# Sequence variants of a minibinder against a DUF3791 protein

The starting design is a helical minibinder of 94 residues that sits against helices of its target, a DUF3791 domain-containing protein from Eubacteriales.

Target sequence: MEDSENDKNLMIVEAIEGYARNHNMKPCEVFLLFRNNGIIELLRSQYKTLHTQSMEESIYFVEDILRRVLDAK

Starting binder sequence: SAEEDNRPVKANISYLKSMFAKILSEVEATGVTSENAKKVKSYLKELLAKKGPITQSELYDLLVLLVRLKKSTTNEDLKKVAGKYIDIVYDILM

The two are predicted to dock like this:
């Protein structure tokens, strides 16, 4: 099996950890937030771009998208 | 709160317990005694001893430990074990 799927999964876990730290949330709460709002799929689809950037940039990207998703509800 | 974190994983409990035992056995077989390997093994023993369903937060905590283990080890057998189960646990959670 190619390691690219594993690398995507690692990036997603790291993004959850970073977001949780920035927002004083438990990582598992962030995982549920991301899964329930399509953020996991978004991060996976944007892997080629995101893995070339800092994790801080990935977290900013998620914050922007998540804000828009939650406001649309 | 802990009550919000207690929602059960949807996967069959017998399947989860079999998987935890396999991970533990495969990690032990590598002989690696690093701190991260000890943490993974200790947590798996806790999950195996737990009565009742496994929560989503508990399974996610295992995923985090496996990721830390894979990133920290230079042992190729352990990297393969951790990578394999990272992907399996991820798929159950997602």

All structures and binding outcomes described here are computed predictions, not measurements.

Binder helix 4 lays Tyr60 among the target's Ile16, Pro27, Cys28 and Phe31, while Leu63 and Val67 cover a patch formed by target Leu10 and Val13. From helix 5, Asp87 hydrogen-bonds to target Asn6 and Asn9, and Tyr90 to target Arg44. Each mutant is made from, and compared with, the best design so far, called the reference.

## Leucine in place of Asp87

With leucine in place of Asp87, the binder's predicted hold is looser than the reference's. Leucine cannot make the aspartate's hydrogen bonds to target Asn6 and Asn9. That loss may matter, but the mutant has no reliable pose to confirm it.

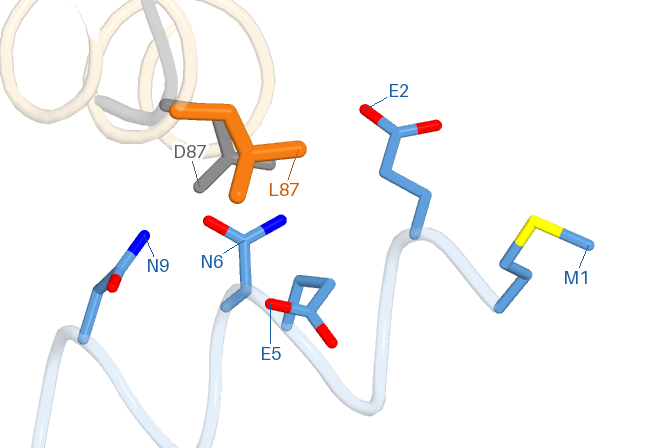
Leucine (orange) in place of binder Asp87 (gray), with target residues including Glu5, Asn6 and Asn9 in blue. Dashes in these pictures mark polar contacts in a single prediction; only those that persist from model to model count as bonds in the text.

## Aspartate in place of Lys70

Aspartate in place of Lys70 has a strongly unfavorable predicted effect. The lysine rests against target Asn6 and hydrogen-bonds to it, whereas the mutant cannot be placed with confidence. A short, negative side chain may suit this acidic stretch of the target poorly.

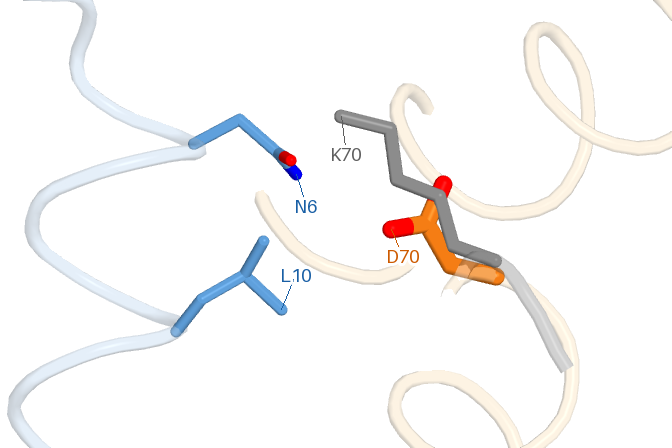
Aspartate in place of binder Lys70, with target Asn6 and Leu10.

## Asparagine in place of Tyr60

Asparagine in place of Tyr60 is predicted to make a far worse binder. No dependable pose emerges, but a small polar amide probably cannot replace the ring's broad contact with target Ile16, Pro27, Cys28 and Phe31.

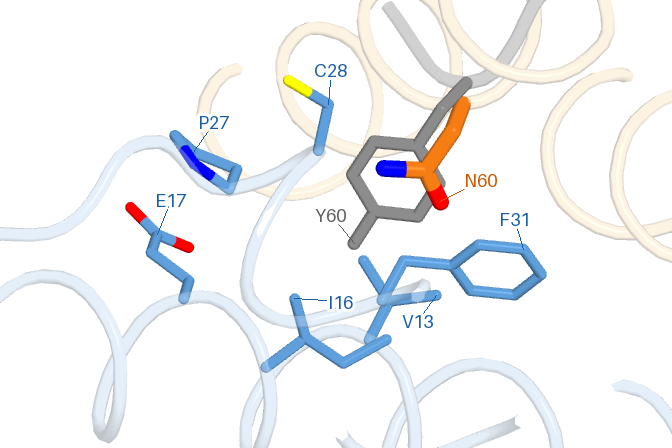
Asparagine in place of binder Tyr60, with target Ile16, Pro27, Cys28 and Phe31.

## Alanine in place of Asp5, valine in place of Ile86

Compared with the reference, the binder with alanine in place of Asp5 and valine in place of Ile86 shows a large gain in predicted affinity. Ala5 removes a negative charge near target Glu29 and only grazes Cys28 and Leu32. Val86 touches target Leu10 more lightly than isoleucine does. Meanwhile, binder Glu4 gains packing against target Leu32 and a salt bridge to Arg35.

Relief of charge repulsion is a plausible cause, although neither mutation is tested alone. Both are carried forward in the new reference.

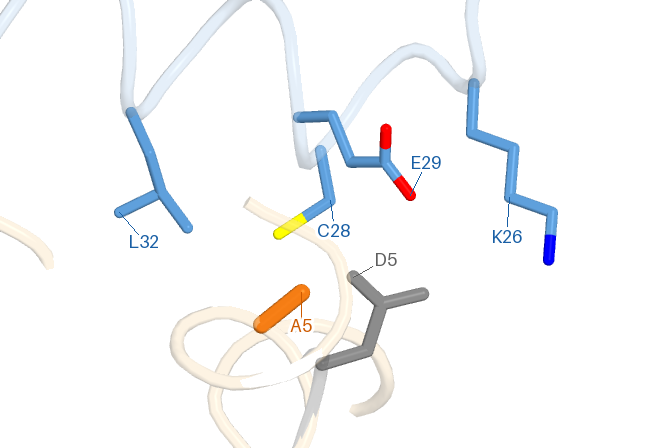
Alanine in place of binder Asp5, with target Cys28, Glu29 and Leu32.

## Glutamine in place of Tyr60, valine in place of Leu93

Glutamine in place of Tyr60, together with valine in place of Leu93, reduces predicted binding. Gln60 keeps contact with target Cys28 and Phe31 but loses Ile16 and Pro27. Val93 gives up the leucine's packing against target Phe31 and its backbone hydrogen bond to Arg35. Both mutations thin the hydrophobic contact, so either could be responsible.

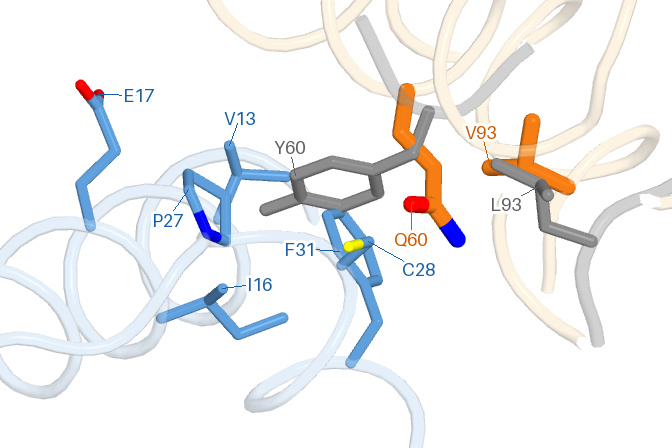
Glutamine in place of binder Tyr60 and valine in place of Leu93, with target Ile16, Pro27, Cys28 and Phe31.

## Glycine in place of Tyr60

The mutant with glycine in place of Tyr60 is expected to lose much of its affinity. Its position on the target is uncertain. Glycine offers no side chain to the hydrophobic patch and also tends to destabilize helices.

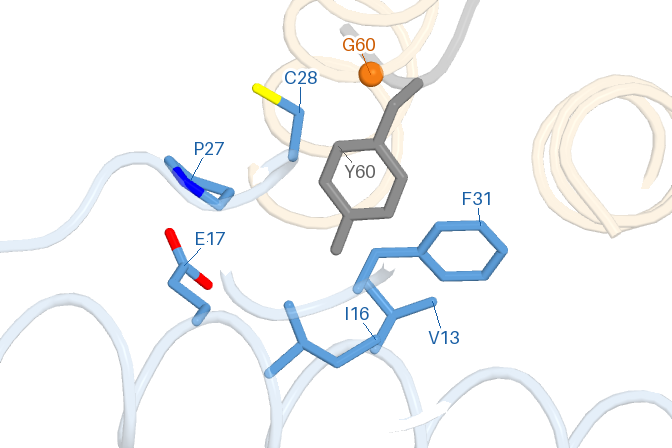
Glycine in place of binder Tyr60, with target Ile16, Pro27, Cys28 and Phe31.

## Phenylalanine in place of Ser1, glutamine in place of Asp87

With phenylalanine in place of Ser1 and glutamine in place of Asp87, the modelled hold is far looser than the reference's. Phe1 lies against target Glu29, Leu32 and Leu33, a surface the serine hardly reaches. Gln87, however, loses the hydrogen bonds to target Asn6 and Asn9, and contacts shift along binder helix 4. The result cannot be assigned to either mutation alone.

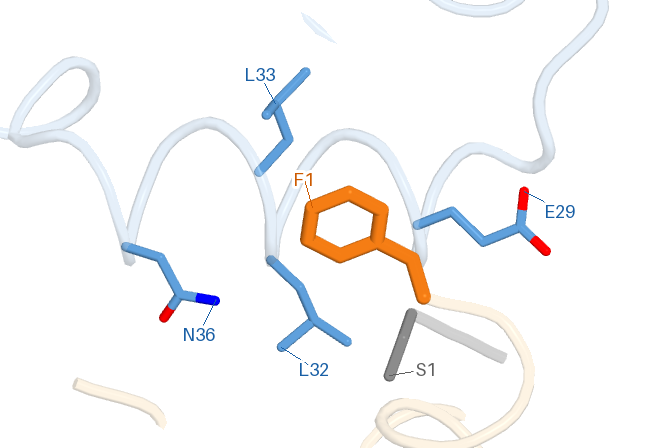
Phenylalanine in place of binder Ser1, with target Glu29, Leu32 and Leu33.

## Asparagine in place of Glu4

The computed effect of asparagine in place of Glu4 is unfavorable. Glutamate lies along target Leu32, pairs with Arg35 and hydrogen-bonds to Asn36. The shorter, neutral asparagine merely brushes Leu32, suggesting that reach, charge or both matter here.

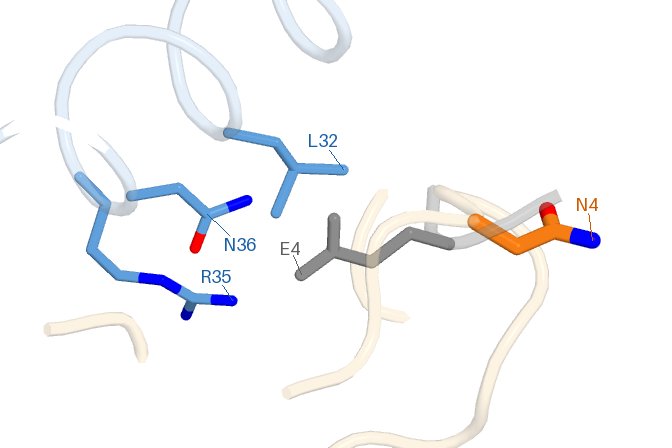
Asparagine in place of binder Glu4, with target Leu32, Arg35 and Asn36.

## Glutamate in place of Gln56

Glutamate in place of Gln56 is predicted to make a worse binder. A hydrogen bond to target Arg35 becomes a salt bridge, but binder Arg7 now also lies close to that positive residue. This repulsion, or the cost of taking a carboxylate out of water, may outweigh the new pairing.

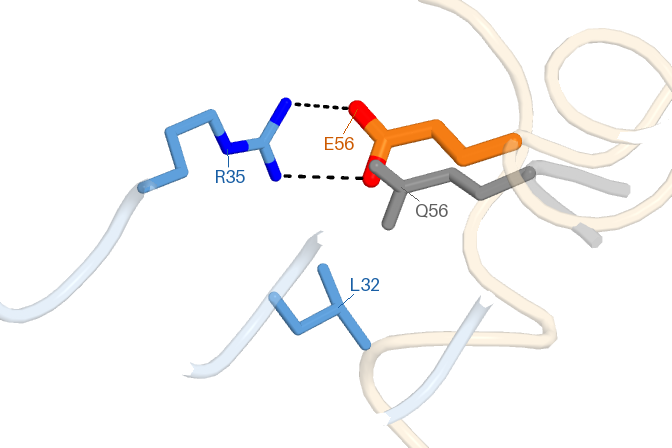
Glutamate in place of binder Gln56, with target Leu32 and Arg35.

## Glutamate in place of Lys71

Relative to the reference, the binder with glutamate in place of Lys71 gains predicted affinity. The local contacts do not explain this, since a salt bridge to target Glu14 gives way to neighboring like charges. New packing elsewhere may compensate: binder Tyr60 meets target Glu17, and binder Lys70 meets target Leu10. This mutant becomes the reference.

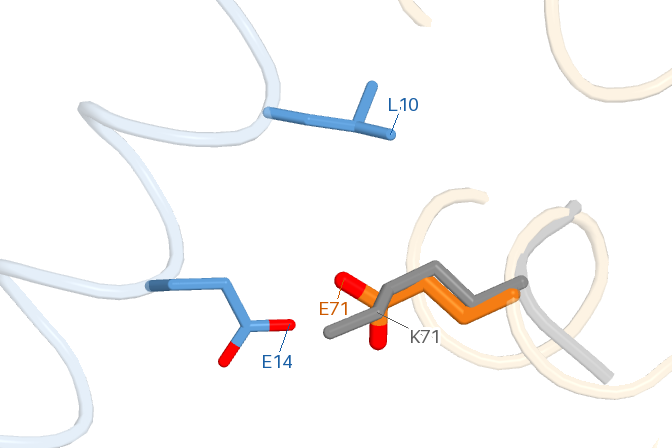
Glutamate in place of binder Lys71, with target Leu10 and Glu14.

## Isoleucine in place of Gln56

Isoleucine in place of Gln56 leaves predicted binding about as it was. It trades the hydrogen bond to target Arg35 for glancing contact with Cys28, Phe31 and Leu32, so that bond appears dispensable. The reference keeps glutamine.

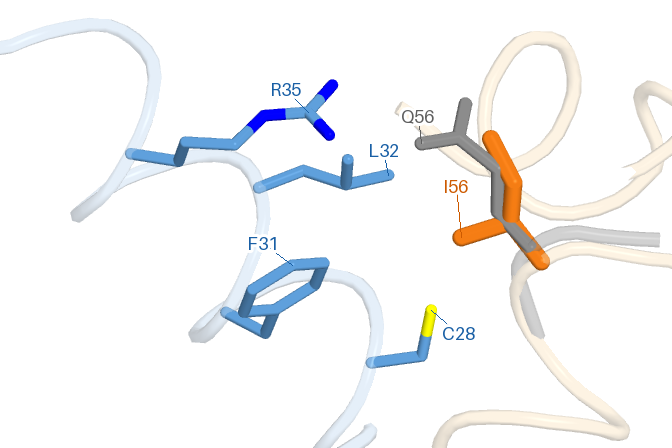
Isoleucine in place of binder Gln56, with target Cys28, Phe31, Leu32 and Arg35.

## Alanine in place of Lys70, lysine in place of Glu71

The mutant with alanine in place of Lys70 and lysine in place of Glu71 is expected to lose affinity. Ala70 lets go of target Asn6 and Leu10, while Lys71 restores the salt bridge to target Glu14. Binder Tyr60 also loses its packing against target Ile16 and Glu17. Because Lys71 reverses a favorable mutation, the alanine's own cost is unclear.

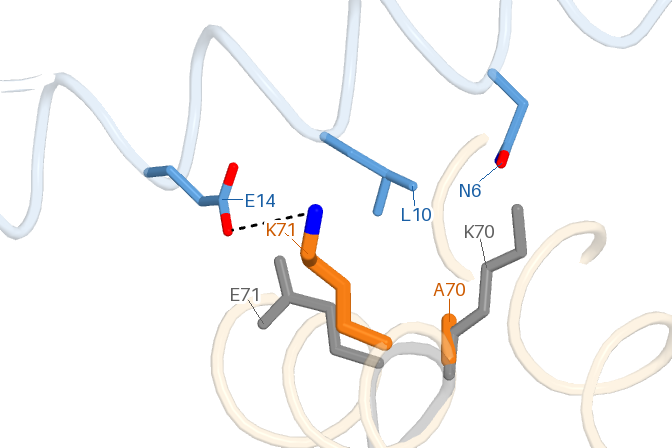
Alanine in place of binder Lys70 and lysine in place of Glu71, with target Asn6, Leu10 and Glu14.

## Leucine in place of Ser57

Judged against the reference, leucine in place of Ser57 gives a much looser predicted hold. The small serine sits directly against target Cys28. Leucine may be too bulky for that space, though no trustworthy pose is available to show a clash.

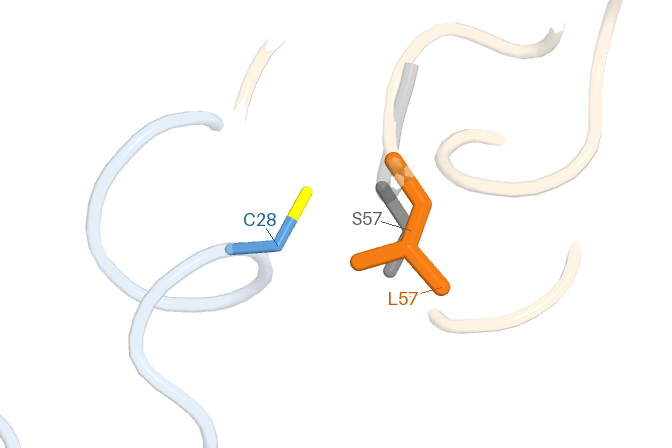
Leucine in place of binder Ser57, with target Cys28.

## Methionine in place of Asp87, phenylalanine in place of Met94

The combined effect of methionine in place of Asp87 and phenylalanine in place of Met94 is computed to be roughly neutral. Met87 rests against target Glu5 and Asn6 without the aspartate's hydrogen bonds. Phe94 keeps contact with target Phe31 and Ile40 and extends it to Ile12 and Ile16. A gain may offset a loss, or both mutations may matter little. Neither is carried forward.

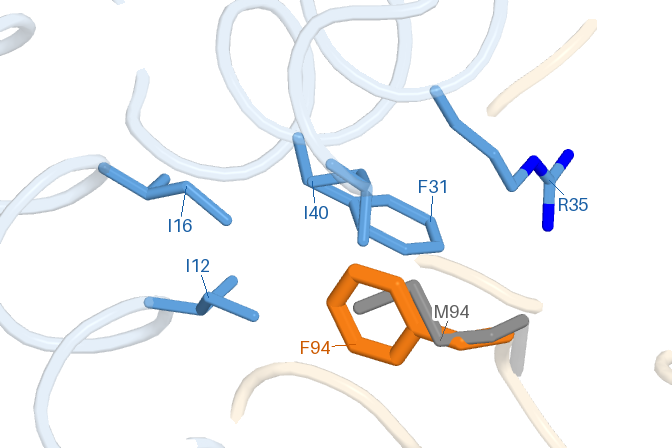
Phenylalanine in place of binder Met94, with target Ile12, Ile16, Phe31 and Ile40.

## Phenylalanine in place of Tyr90

Phenylalanine in place of Tyr90 is predicted to make a better binder. Without its hydroxyl, the ring loses its hydrogen bond and packing with target Arg44, keeps Asn9 and Ile12, and gains Val13 and Ile40. A wholly nonpolar ring probably fits better among these hydrophobic side chains. The mutation joins the reference.

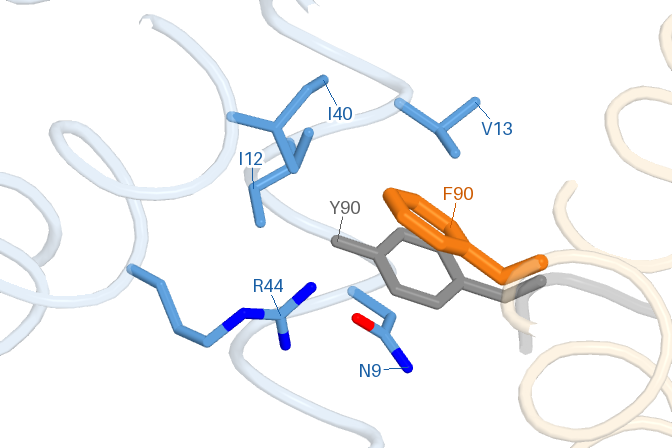
Phenylalanine in place of binder Tyr90, with target Asn9, Ile12, Val13, Ile40 and Arg44.

## Glutamine in place of Asp87

Compared with the reference, the binder with glutamine in place of Asp87 shows little change in predicted affinity. Glutamine loses contact with target Asn6 but still hydrogen-bonds to Asn9. Its earlier poor showing may therefore reflect the accompanying Phe1 or the different background. Aspartate stays in the reference.

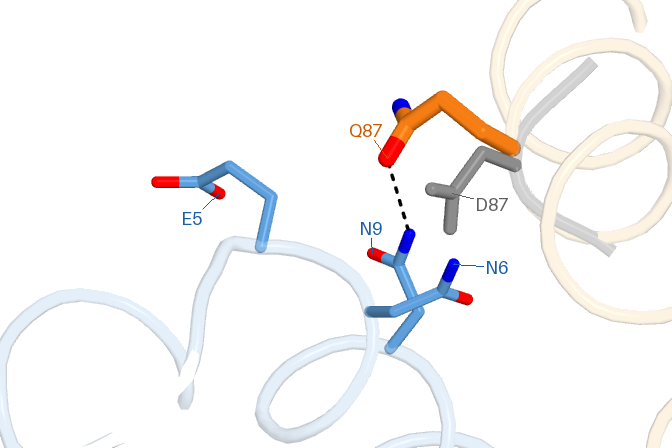
Glutamine in place of binder Asp87, with target Glu5, Asn6 and Asn9.

## Asparagine in place of Lys70

Asparagine in place of Lys70 leaves modelled binding essentially unchanged and is not retained. Packing against target Leu10 survives, the hydrogen bond to Asn6 disappears, and binder Arg68 regains a salt bridge to target Glu17. Since asparagine resembles aspartate in size, the aspartate's earlier penalty may stem from charge, although the backgrounds differ.

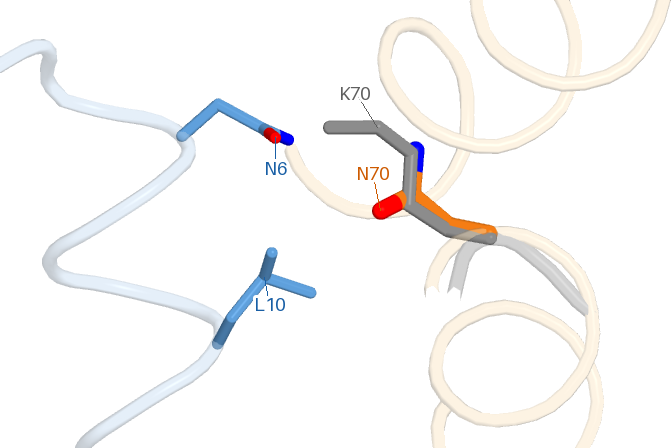
Asparagine in place of binder Lys70, with target Asn6 and Leu10.

## Arginine in place of Lys70

The mutant with arginine in place of Lys70 is expected to keep about the affinity of the reference. Long and positive like lysine, arginine preserves the hydrogen bond to target Asn6 and the contact with Leu10. The reference retains lysine.

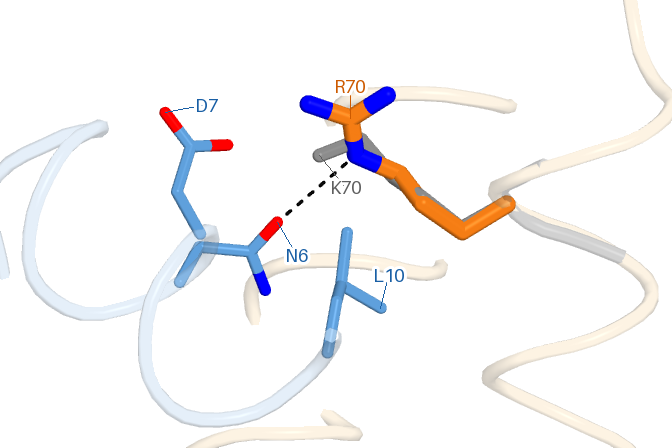
Arginine in place of binder Lys70, with target Asn6, Asp7 and Leu10.

## What the target wants from a binder

The best design carries alanine in place of Asp5, glutamate in place of Lys71, valine in place of Ile86 and phenylalanine in place of Tyr90. Its interface is confidently modelled, and its predicted binding is far better than that of the starting design.

Final binder sequence: SAEEANRPVKANISYLKSMFAKILSEVEATGVTSENAKKVKSYLKELLAKKGPITQSELYDLLVLLVRLKESTTNEDLKKVAGKYVDIVFDILM

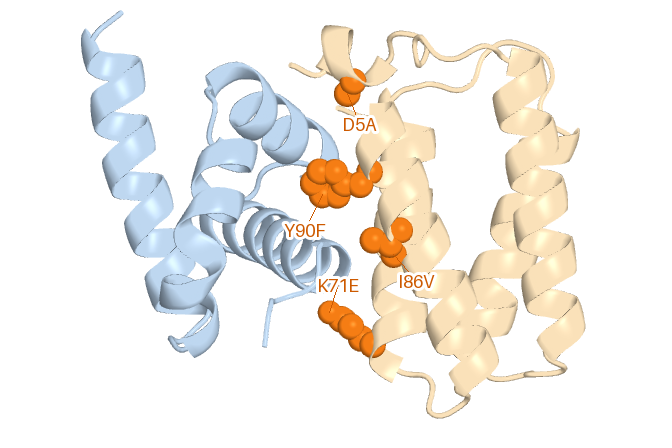
The whole final complex, with the target pale blue, the binder pale orange and side chains that differ from the start as orange spheres.

The predictions favor an interface built on aromatic and hydrophobic contact. Binder Tyr60 covers the target patch around Ile16, Pro27, Cys28 and Phe31, while a nonpolar ring at position 90 meets target Ile12, Val13 and Ile40. Binder Leu63, Val67, Leu93 and Met94 extend this surface, though none is tested alone.

Around it, they favor glutamate at binder position 4 facing target Arg35, a small residue at 57, and alanine at 5 together with valine at 86. Glutamate outranks lysine at 71, for reasons the local charges do not explain. In the best design, position 70 accepts lysine, arginine or asparagine, and position 87 accepts aspartate or glutamine, both able to hydrogen-bond to target Asn9.

The predictions argue against trading Tyr60 for a small or polar nonaromatic residue, adding bulk at 57, placing leucine at 87, or introducing an acid at 56 or 70. They also caution against judging a mutation by its salt bridges: at both 56 and 71, the side chain that forms one ranks lower.